Mutations at the interface between a three-helix minibinder and a bacterial SIS domain-containing protein

Target, SIS domain-containing protein from Omnitrophica WOR_2 bacterium SM23_72: MKEAYFQKLNGIFSRVECKNHTGQTLSFDKAVQLVIQWIMRLESEGKKVFLIGNGGSASIASHISIDLLKNAHVRSLTFNDASLLTCISNDLGFEFVFETPIRLLGETGDILFSISSSGRSKNILRATQKARQKGLLVVTFSGFSQNNPLRKLGDINFYVPSPSYGFVEIVHLVICHCIVDHLMQHYRRG
Starting minibinder, 66 residues: GRDPLDDPEYQARLEMGPVYRYASELLERGESDFAIYVLERQKETIENPKVKALAASAIAEFKARR

A model of the two together, with the target as the first chain:
């Protein structure tokens, strides 16, 4: 035997790489702890988390935004509304669908989660670069090629070393859910 | 009247302002290491040399007050 789907997935989890904004390697636990610390500041500062992604990564963004909002009580937003997407795409171009709302709504101290399996999607890269310029903290989630450009744009960069959309998206979701679950441990709910 | 677009010192202060204010608020709350991180990241991200100089000055100030 071998080739069991879950054995392959487990091997990919063990090879997740984390780097900070200067390209220094961080342990997974350290990277997650930093992201949690940043999110915990948001309530007292009135700041927000934005999450962006395409396709399956848009689904991850929506899922995690709901968990942050409902379960962790974090101000969180996505830009996946159909009329928003079609309006910006038709009037400005698809590469601007996430950059435009980040430019108009993003504030210094807000957090952006940028999720892209290839790390090369133009609409993700443009929004991420805009967020950096505005002083948002940036967390990236990428895969496929280890040299993808998104991996270089975050304050924290999670890289999943797999060429598979399925494995990359599953692992990206697990990392994001790990962040949510640990945030909930810090907030007493009664 | 004046045209602020012709004053590069004024333009640099406008670009630096939001990050400096946020970092100052962090410093006032005792989060000096994070405040300095925010300023260092701004210094690295912005290409305008006048903004880089303002960020460097703010970083030195915040380190002295730490």
């Amino acid at each position: 035997m071998k080739e069991a789907y879950f054995q392959k997935l487990n091997g990919i989890f063990s090879r997740v790489e984390c780097k900070n904004h200067t390209g220094q390697t961080l342990s997974f636990d350290k990277a997650v702890q930093l992201v949690i610390q940043w999110i915990m500041r948001l309530e007292s500062e009135g700041k927000k988390v934005f999450l962006i992604g395409n396709g399956g990564s848009a689904s991850i963004a929506s899922h995690i935004s709901i968990d942050l909002l409902k379960n962790a009580h974090v101000r969180s937003l996505t830009f996946n509304d159909a009329s928003l997407l079609t309006c910006i795409s038709n009037d400005l171009g698809f590469e601007f669908v996430f950059e435009t709302p980040i430019r108009l709504l993003g504030e210094t101290g807000d957090i952006l989660f940028s999720i892209s399996s290839s790390g090369r999607s133009k609409n993700i890269l443009r929004a991420t670069q805009k967020a950096r310029q505005k002083g948002l903290l940036v967390v990236t989630f990428s895969g496929f090629s280890q040299n993808n450009p998104l991996r270089k744009l975050g304050d924290i960069n999670f890289y999943v070393p797999s060429p598979s959309y399925g494995f990359v998206e599953i692992v990206h979701l697990v990392i994001c859910h790990c962040i949510v679950d640990h945030l909930m441990q810090h907030y007493r709910r009664g | 009247g004046r045209d602020p677009l012709d004053d590069p010192e004024y333009q640099a202060r406008l670009e630096m302002g939001p990050v400096y204010r946020y970092a100052s608020e962090l410093l006032e709350r005792g989060e000096s290491d994070f405040a300095i991180y925010v300023l260092e990241r701004q210094k690295e991200t912005i290409e305008n040399p006048k903004v880089k100089a303002l960020a460097a000055s703010a970083i030195a100030e915040f380190k002295a007050r730490r």

SIS domains are best known for binding phosphosugars. The site considered here mixes charges with a small greasy patch: Glu45 and Asp155 are acidic, Arg41, Lys47, Arg132 and Lys134 are basic, and Trp38, Leu137 and Val138 are hydrophobic. All structures below are modeled, and every statement about binding is a computed prediction, not a measurement.

In the starting design, helix 1 of the binder faces target Glu45, Thr108 and Gly109, mainly through Tyr22 and Arg29. Binder Glu31, in a loop, pairs with target Arg41. Helix 2 supplies Phe34 against target Trp38, Arg41 and Leu137, Tyr37 against His21 and Asp155, and Arg41, which forms a salt bridge with Asp155. Each variant below is compared with the baseline, the best design so far.

The first variant carries four mutations: serine in place of Pro18, asparagine in place of Val19, glutamate in place of Arg29 and valine in place of Phe34. Pro18 and Val19 only graze target Thr108, Arg29 forms a salt bridge with target Glu45, and Phe34 lies against Trp38, Arg41 and Leu137. Predicted affinity is much lower, and the baseline stands. The model gives no reliable placement, so no new contacts can be read. Glutamate at 29 would set like charges against Glu45, a likely contributor, though the four mutations are not separated.

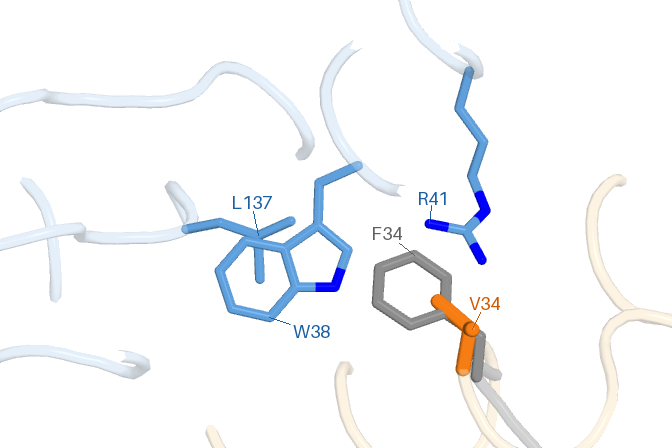
Valine in place of binder Phe34, laid onto the earlier pose, near target Trp38, Arg41 and Leu137, with the old side chain gray, the new one orange and the target's residues blue. In every panel, a dashed line is a polar contact in that particular model; the discussion ignores those that don't recur across predictions.

The next variant puts asparagine in place of Tyr22, tyrosine in place of both Arg29 and Glu31, and glutamine in place of Arg41. Tyr22 hydrogen-bonds to target Glu45 and rests on Thr108 and Gly109; Arg29 and Glu31 pair with target Glu45 and Arg41; binder Arg41 pairs with Asp155 and hydrogen-bonds to the backbone of Leu136. This variant is expected to be a far weaker binder, and the baseline is kept. Its pose is too uncertain to interpret. Three charged side chains become neutral, so lost salt bridges plausibly matter, but no single mutation can be blamed.

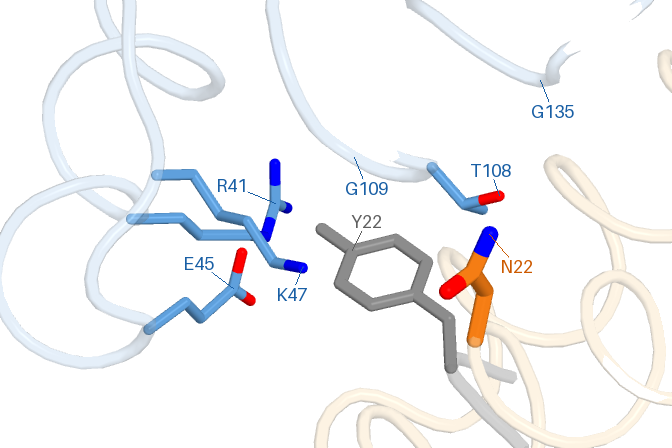
Asparagine in place of binder Tyr22, laid onto the earlier pose, near target Glu45, Thr108 and Gly109.

Another variant combines phenylalanine in place of Leu26, valine in place of Tyr37, alanine in place of Arg41 and leucine in place of Ile46. Leu26 and Ile46 have only marginal contacts, with target Arg41 and Glu45 and with Gln133 respectively. Tyr37 hydrogen-bonds to His21 and Asp155, and Arg41 holds Asp155 by charge. The combination is computed to be strongly unfavorable, and the baseline does not change. No trustworthy interface is modeled. Valine and alanine offer neither the hydrogen bonds nor the charge of the residues they replace, which probably hurts beside Asp155.

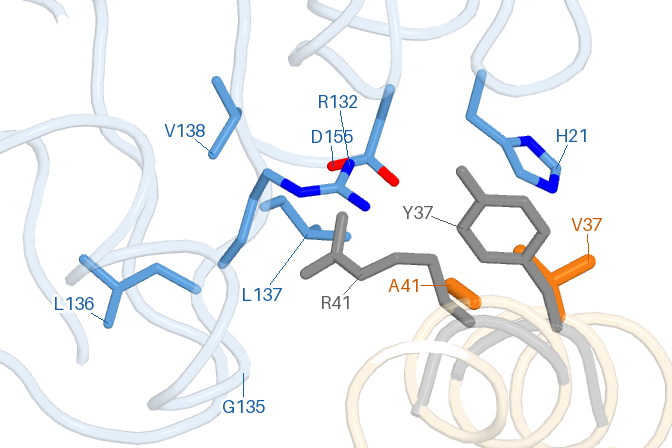
Alanine in place of binder Arg41 and valine in place of binder Tyr37, laid onto the earlier pose, near target His21, Leu136 and Asp155.

Here leucine stands in place of Pro4, a loop residue without steady target contact, and lysine in place of Arg29, which packs against target Glu45 and forms a salt bridge with it. Predicted affinity is higher, and both mutations enter the baseline. Lys29 keeps the salt bridge, Val19 now packs on Thr108, and Thr45 loses its hydrogen bond to Arg132. Keeping a positive charge opposite Glu45 explains why the change is tolerated; the contacts do not show clearly where the gain comes from.

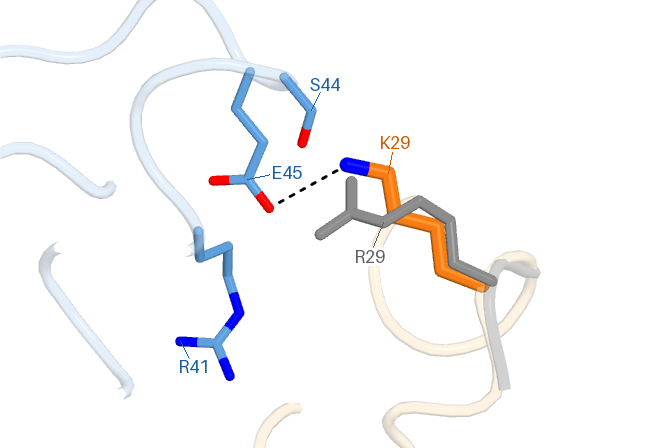
Lysine in place of binder Arg29, near target Ser44 and Glu45.

Isoleucine in place of Val19 and tyrosine in place of Lys43 come next. Val19 packs on target Thr108, while Lys43, on helix 2, has no steady contact. Predicted binding is reduced, and neither mutation is kept. Ile19 touches Gly135 as well as Thr108, and Gln42 gains a hydrogen bond to the backbone of Arg132, but Thr45 no longer packs on Arg132. Tyr43 still reaches nothing. The extra bulk at 19 may slightly disturb the fit, although the mutation at 43 came with it.

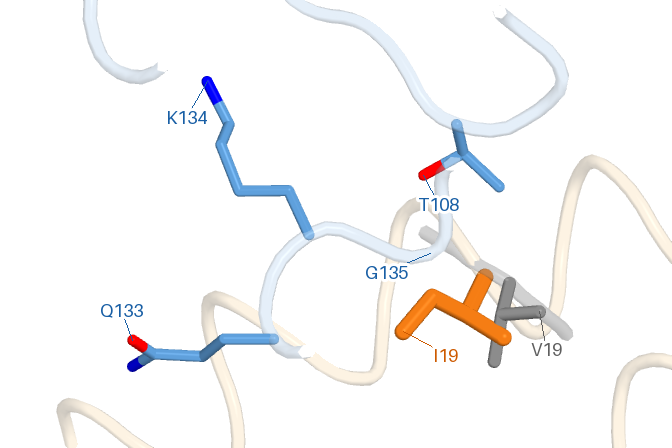
Isoleucine in place of binder Val19, near target Thr108 and Gly135.

Four mutations follow together: asparagine in place of Glu15, arginine in place of Glu25, methionine in place of Leu26 and lysine in place of Ala60. Of the old residues, only Leu26 comes near the target, brushing Arg41 and Glu45. The variant is computed to be favorable relative to the baseline, and all four mutations are carried forward. Arg25 forms a salt bridge with Glu45 despite lying close to Lys47, Met26 packs on Glu45, and Lys29 gains a hydrogen bond to Ser44; Tyr22 loses its hydrogen bond to Glu45. Replacing a negative charge near Glu45 with a positive one is a likely help, though its share is not isolated.

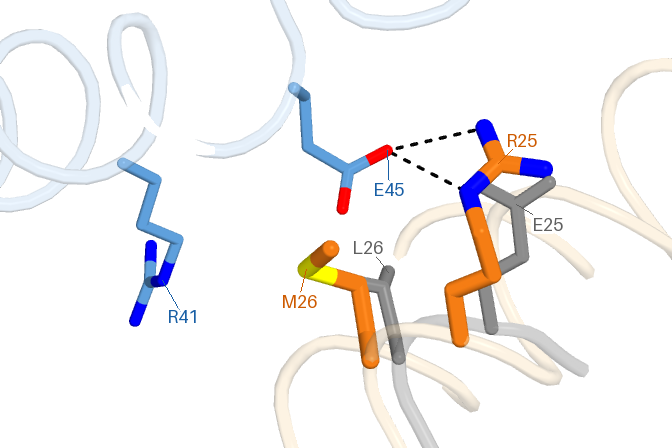
Methionine in place of binder Leu26 and arginine in place of binder Glu25, near target Arg41 and Glu45.

Lysine in place of Arg65 is tested alone. Arg65 sits on helix 3, away from the target. Predicted binding is essentially unchanged, and the baseline remains as it was. Lys65 also makes no steady contact, and the only listed difference is that Thr45 stops packing on Gln133. A swap that preserves charge far from the interface would be expected to matter little.

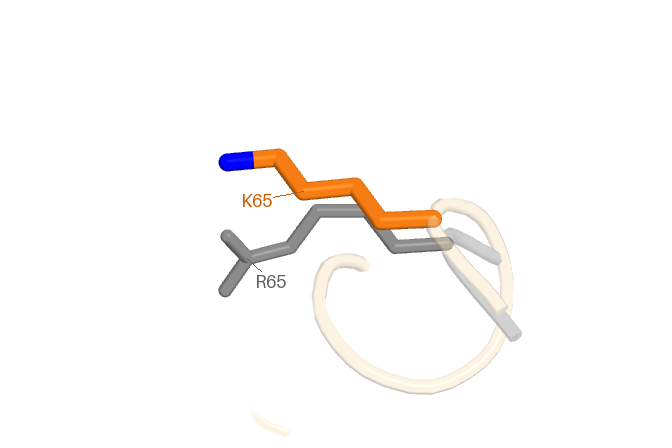
Lysine in place of binder Arg65, with no target residue close enough to be drawn.

In this variant serine replaces Tyr22, tyrosine replaces Glu31, histidine replaces Tyr37 and isoleucine replaces Glu44. Tyr22 packs on Glu45, Thr108 and Gly109; Glu31 pairs with target Arg41; Tyr37 and Glu44 both hydrogen-bond to His21. It is expected to be a much weaker binder, so the baseline holds. The interface cannot be modeled with confidence. Serine is far smaller than tyrosine, and tyrosine and isoleucine lack glutamate's charge, so several contacts are probably lost at once.

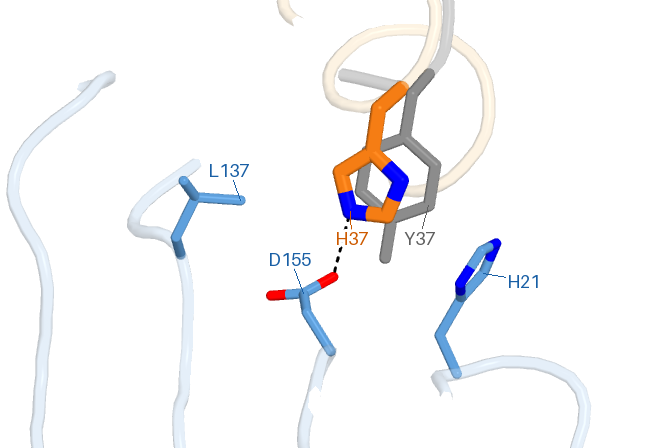
Histidine in place of binder Tyr37, near target His21, Leu137 and Asp155.

Proline in place of Arg25 is paired with aspartate in place of Glu44. Arg25 forms the salt bridge with target Glu45, and Glu44 hydrogen-bonds to His21. Predicted affinity is far lower, and both mutations are dropped. The predicted placement is unreliable. Proline tends to disrupt a helix and carries no charge, a probable reason at position 25; aspartate keeps the charge at 44 but is shorter, and its own effect remains unknown.

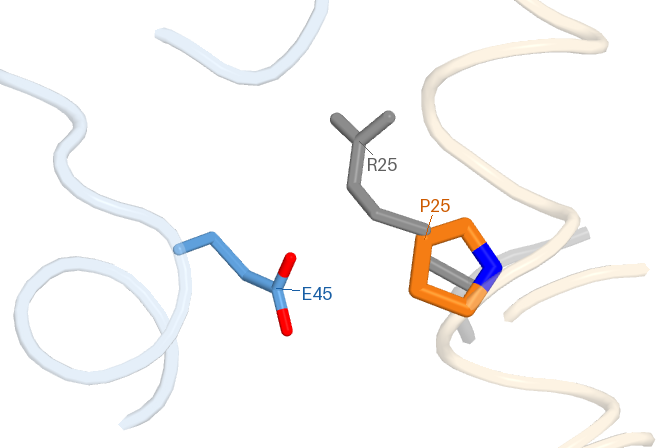
Proline in place of binder Arg25, near target Glu45.

A single mutation places lysine in place of Arg41, the helix 2 residue that pairs with Asp155 and hydrogen-bonds to the backbone of Leu136 while sitting near Arg132. The variant is expected to be a weaker binder, and Arg41 is retained. Lys41 keeps both the salt bridge and the hydrogen bond, yet Glu44 loses its hydrogen bond to His21 and Thr45 its packing on Gln133. Positive charge alone therefore seems insufficient; arginine's larger, flatter charged group may suit this spot better.

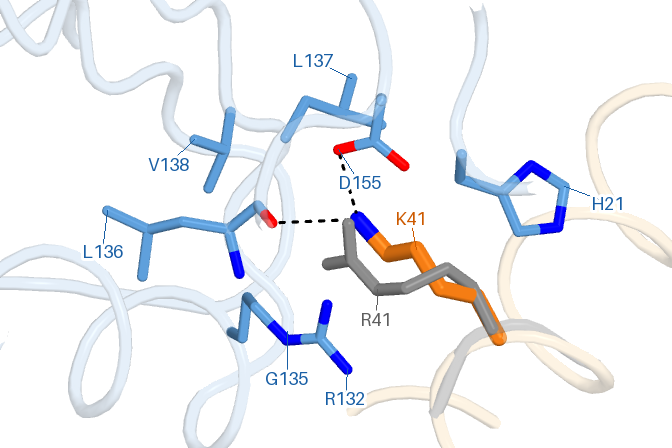
Lysine in place of binder Arg41, near target Arg132, Leu136 and Asp155.

Asparagine in place of Pro18, glutamine in place of Lys29, aspartate in place of Tyr37 and glutamine in place of Arg41 are then combined. Pro18 grazes Thr108, Lys29 binds Ser44 and Glu45, and Tyr37 and Arg41 both engage Asp155. The set is computed to be highly unfavorable, leaving the baseline intact. No dependable pose results. Aspartate at 37 would bring a negative charge toward Asp155 just as the positive charge at 41 disappears, a plausible source of repulsion.

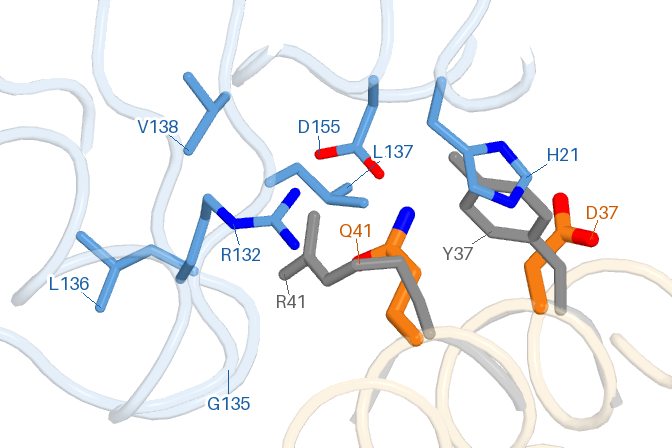
Glutamine in place of binder Arg41 and aspartate in place of binder Tyr37, laid onto the earlier pose, near target His21, Leu136 and Asp155.

A double variant has histidine in place of Tyr22 and tryptophan in place of Tyr37. Tyr22 packs on Glu45, Thr108 and Gly109; Tyr37 packs on and hydrogen-bonds to His21 and Asp155. Predicted binding is greatly reduced, and the baseline keeps both tyrosines. The model does not settle on a clear interface. Both new residues are aromatic, so aromaticity by itself does not appear to be enough at these two positions together.

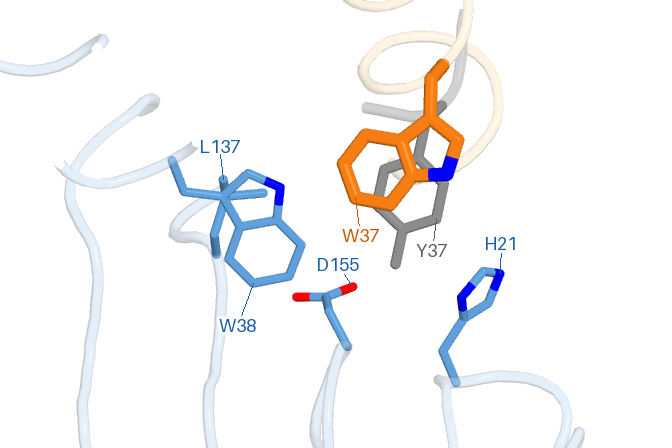
Tryptophan in place of binder Tyr37, near target His21, Trp38 and Asp155.

Tryptophan in place of Tyr37 appears again, now with asparagine in place of Gln42, whose side chain hydrogen-bonds to the backbone of Gln133 and Gly135. This variant too is expected to be a far weaker binder, and it is set aside. This time the contacts are readable: Trp37 packs on Trp38, Leu137 and Asp155 but loses His21 and both hydrogen bonds, while Asn42 touches nothing steadily. Asn15 gains a hydrogen bond to the backbone of Gln133, and Phe34 leaves Trp38. Tryptophan lacks tyrosine's hydroxyl, which may be what the polar pair His21 and Asp155 requires.

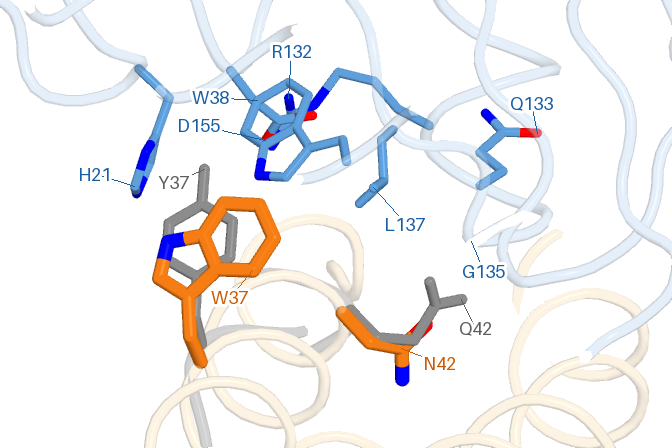
Tryptophan in place of binder Tyr37 and asparagine in place of binder Gln42, near target His21, Gln133, Gly135 and Asp155.

Four more mutations arrive together: glutamine in place of Val19, phenylalanine in place of Tyr37, leucine in place of Arg41 and isoleucine in place of Gln42. Val19 packs on Thr108, Tyr37 and Arg41 hold Asp155, and Gln42 reaches the backbone of Gln133 and Gly135. Predicted affinity drops sharply, and the baseline is unaltered. No pose is firm enough to describe. Three polar or charged groups give way to greasy ones on helix 2, which probably leaves Asp155 and the nearby backbone without partners.

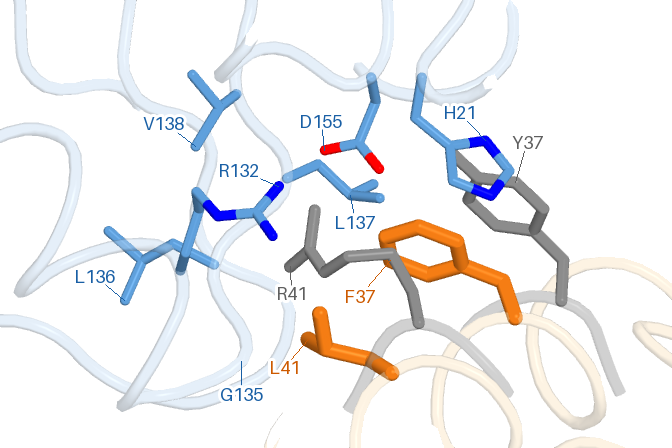
Leucine in place of binder Arg41 and phenylalanine in place of binder Tyr37, laid onto the earlier pose, near target His21, Leu136 and Asp155.

Aspartate in place of Pro18 is a single mutation on helix 1, where the proline has only slight contact with Thr108. The variant is expected to be a stronger binder, and Asp18 joins the baseline. Asp18 itself touches Thr108 no more than proline does. Elsewhere, Asn15 gains packing on Gln133 and a hydrogen bond to its backbone, and Arg41 packs on His21, while Phe34 loses Trp38 and Gln42 loses its bond to Gly135. The benefit appears indirect; removing a rigid proline may let helix 1 settle differently.

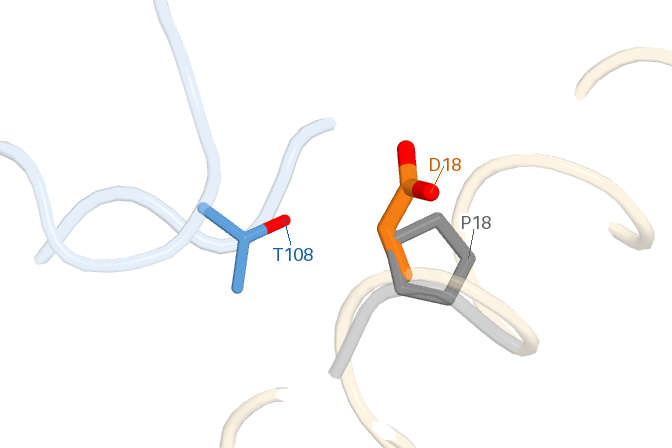
Aspartate in place of binder Pro18, near target Thr108.

Glutamine in place of Asp18 is combined with leucine in place of Val19. Asp18 grazes Thr108, and Val19 packs on it. Predicted binding is reduced, and Asp18 and Val19 stay. Gln18 loses its slight contact and Leu19 merely skims Thr108. Asn15 loses its contacts with Gln133, and Glu44 its hydrogen bond to His21, though Gln42 regains one to the backbone of Gly135. Leucine's different size and shape may fit Thr108 less well, but the two mutations are not separated.

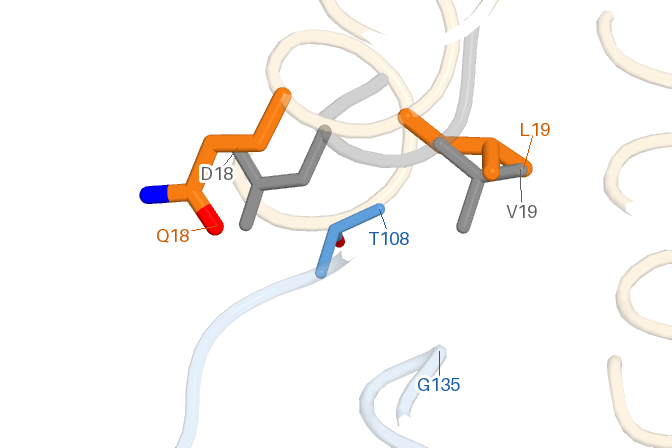
Leucine in place of binder Val19 and glutamine in place of binder Asp18, near target Thr108 and Gly135.

Lysine in place of Arg25 is joined by leucine in place of Gln42. Arg25 packs on and pairs with target Glu45, and Gln42 hydrogen-bonds to the backbone of Gln133. The pair is computed to be unfavorable, and neither mutation is adopted. Lys25 has only a faint contact with Glu45, and Leu42 packs on Gln133 without the hydrogen bond. Tyr22 shifts from Glu45 to Lys47, and Glu44 loses His21. The missing salt bridge and hydrogen bond are a reasonable explanation, with their shares unknown.

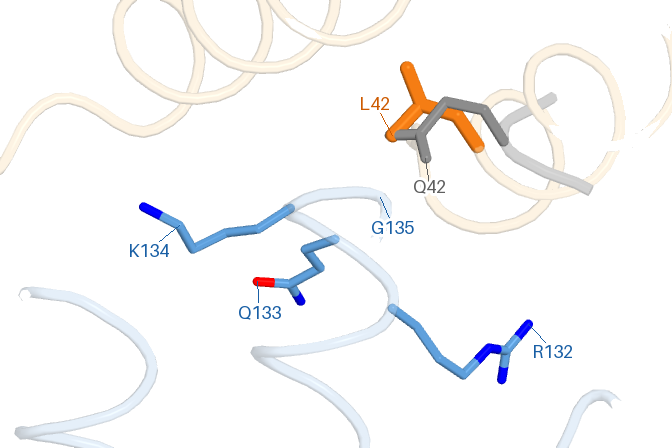
Leucine in place of binder Gln42, near target Arg132, Gln133 and Gly135.

The best design overall is the baseline with Leu4, Asn15, Asp18, Arg25, Met26, Lys29 and Lys60, and its predicted affinity is far higher than that of the starting design: GRDLLDDPEYQARLNMGDVYRYASRMLEKGESDFAIYVLERQKETIENPKVKALAASAIKEFKARR

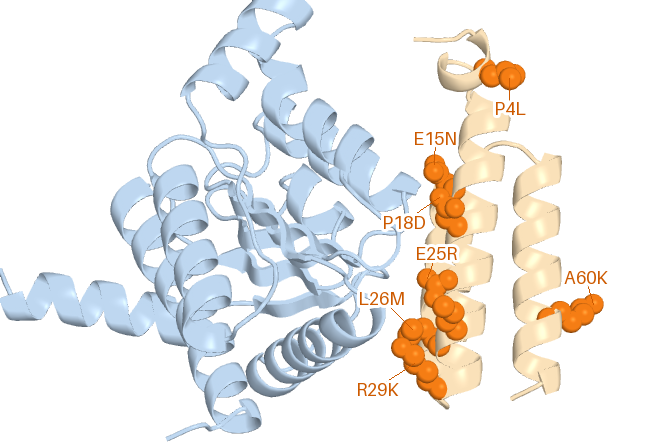
The whole final complex, with the target pale blue, the binder pale orange and the side chains that differ from the start shown as orange spheres.

Taken together, the predictions favor a binder that answers this site's charges and keeps its polar contacts. On helix 1, positive side chains at 25 and 29 suit target Glu45. Arginine and lysine both serve at 29, whereas at 25 arginine is the residue in the best design, and lysine there comes with a weaker prediction alongside a second mutation. Tyr22 covers Glu45, Thr108 and Gly109, and smaller or more polar replacements appear only in variants that fare much worse. Valine is favored at 19; isoleucine, leucine and polar residues all accompany losses. Aspartate in place of proline at 18 is favored on its own, though its contacts do not explain why.

On helix 2, Tyr37 and Arg41 form the core around His21 and Asp155. Valine, histidine, aspartate, tryptophan and phenylalanine at 37 all occur in much weaker predicted binders, always with other mutations. At 41, even lysine alone is predicted to be worse. Gln42, which reaches the target's backbone, and Glu44, which reaches His21, are best kept, though neither is tested alone. Glu31 opposite target Arg41 and Phe34 near Leu137 also remain, with less certain individual weight.

What the predictions advise against is negative charge facing Glu45 or Asp155, proline within helix 1 at position 25, and greasy or shortened side chains where helix 2 makes its hydrogen bonds. Positions far from the target, such as 65, offer little leverage.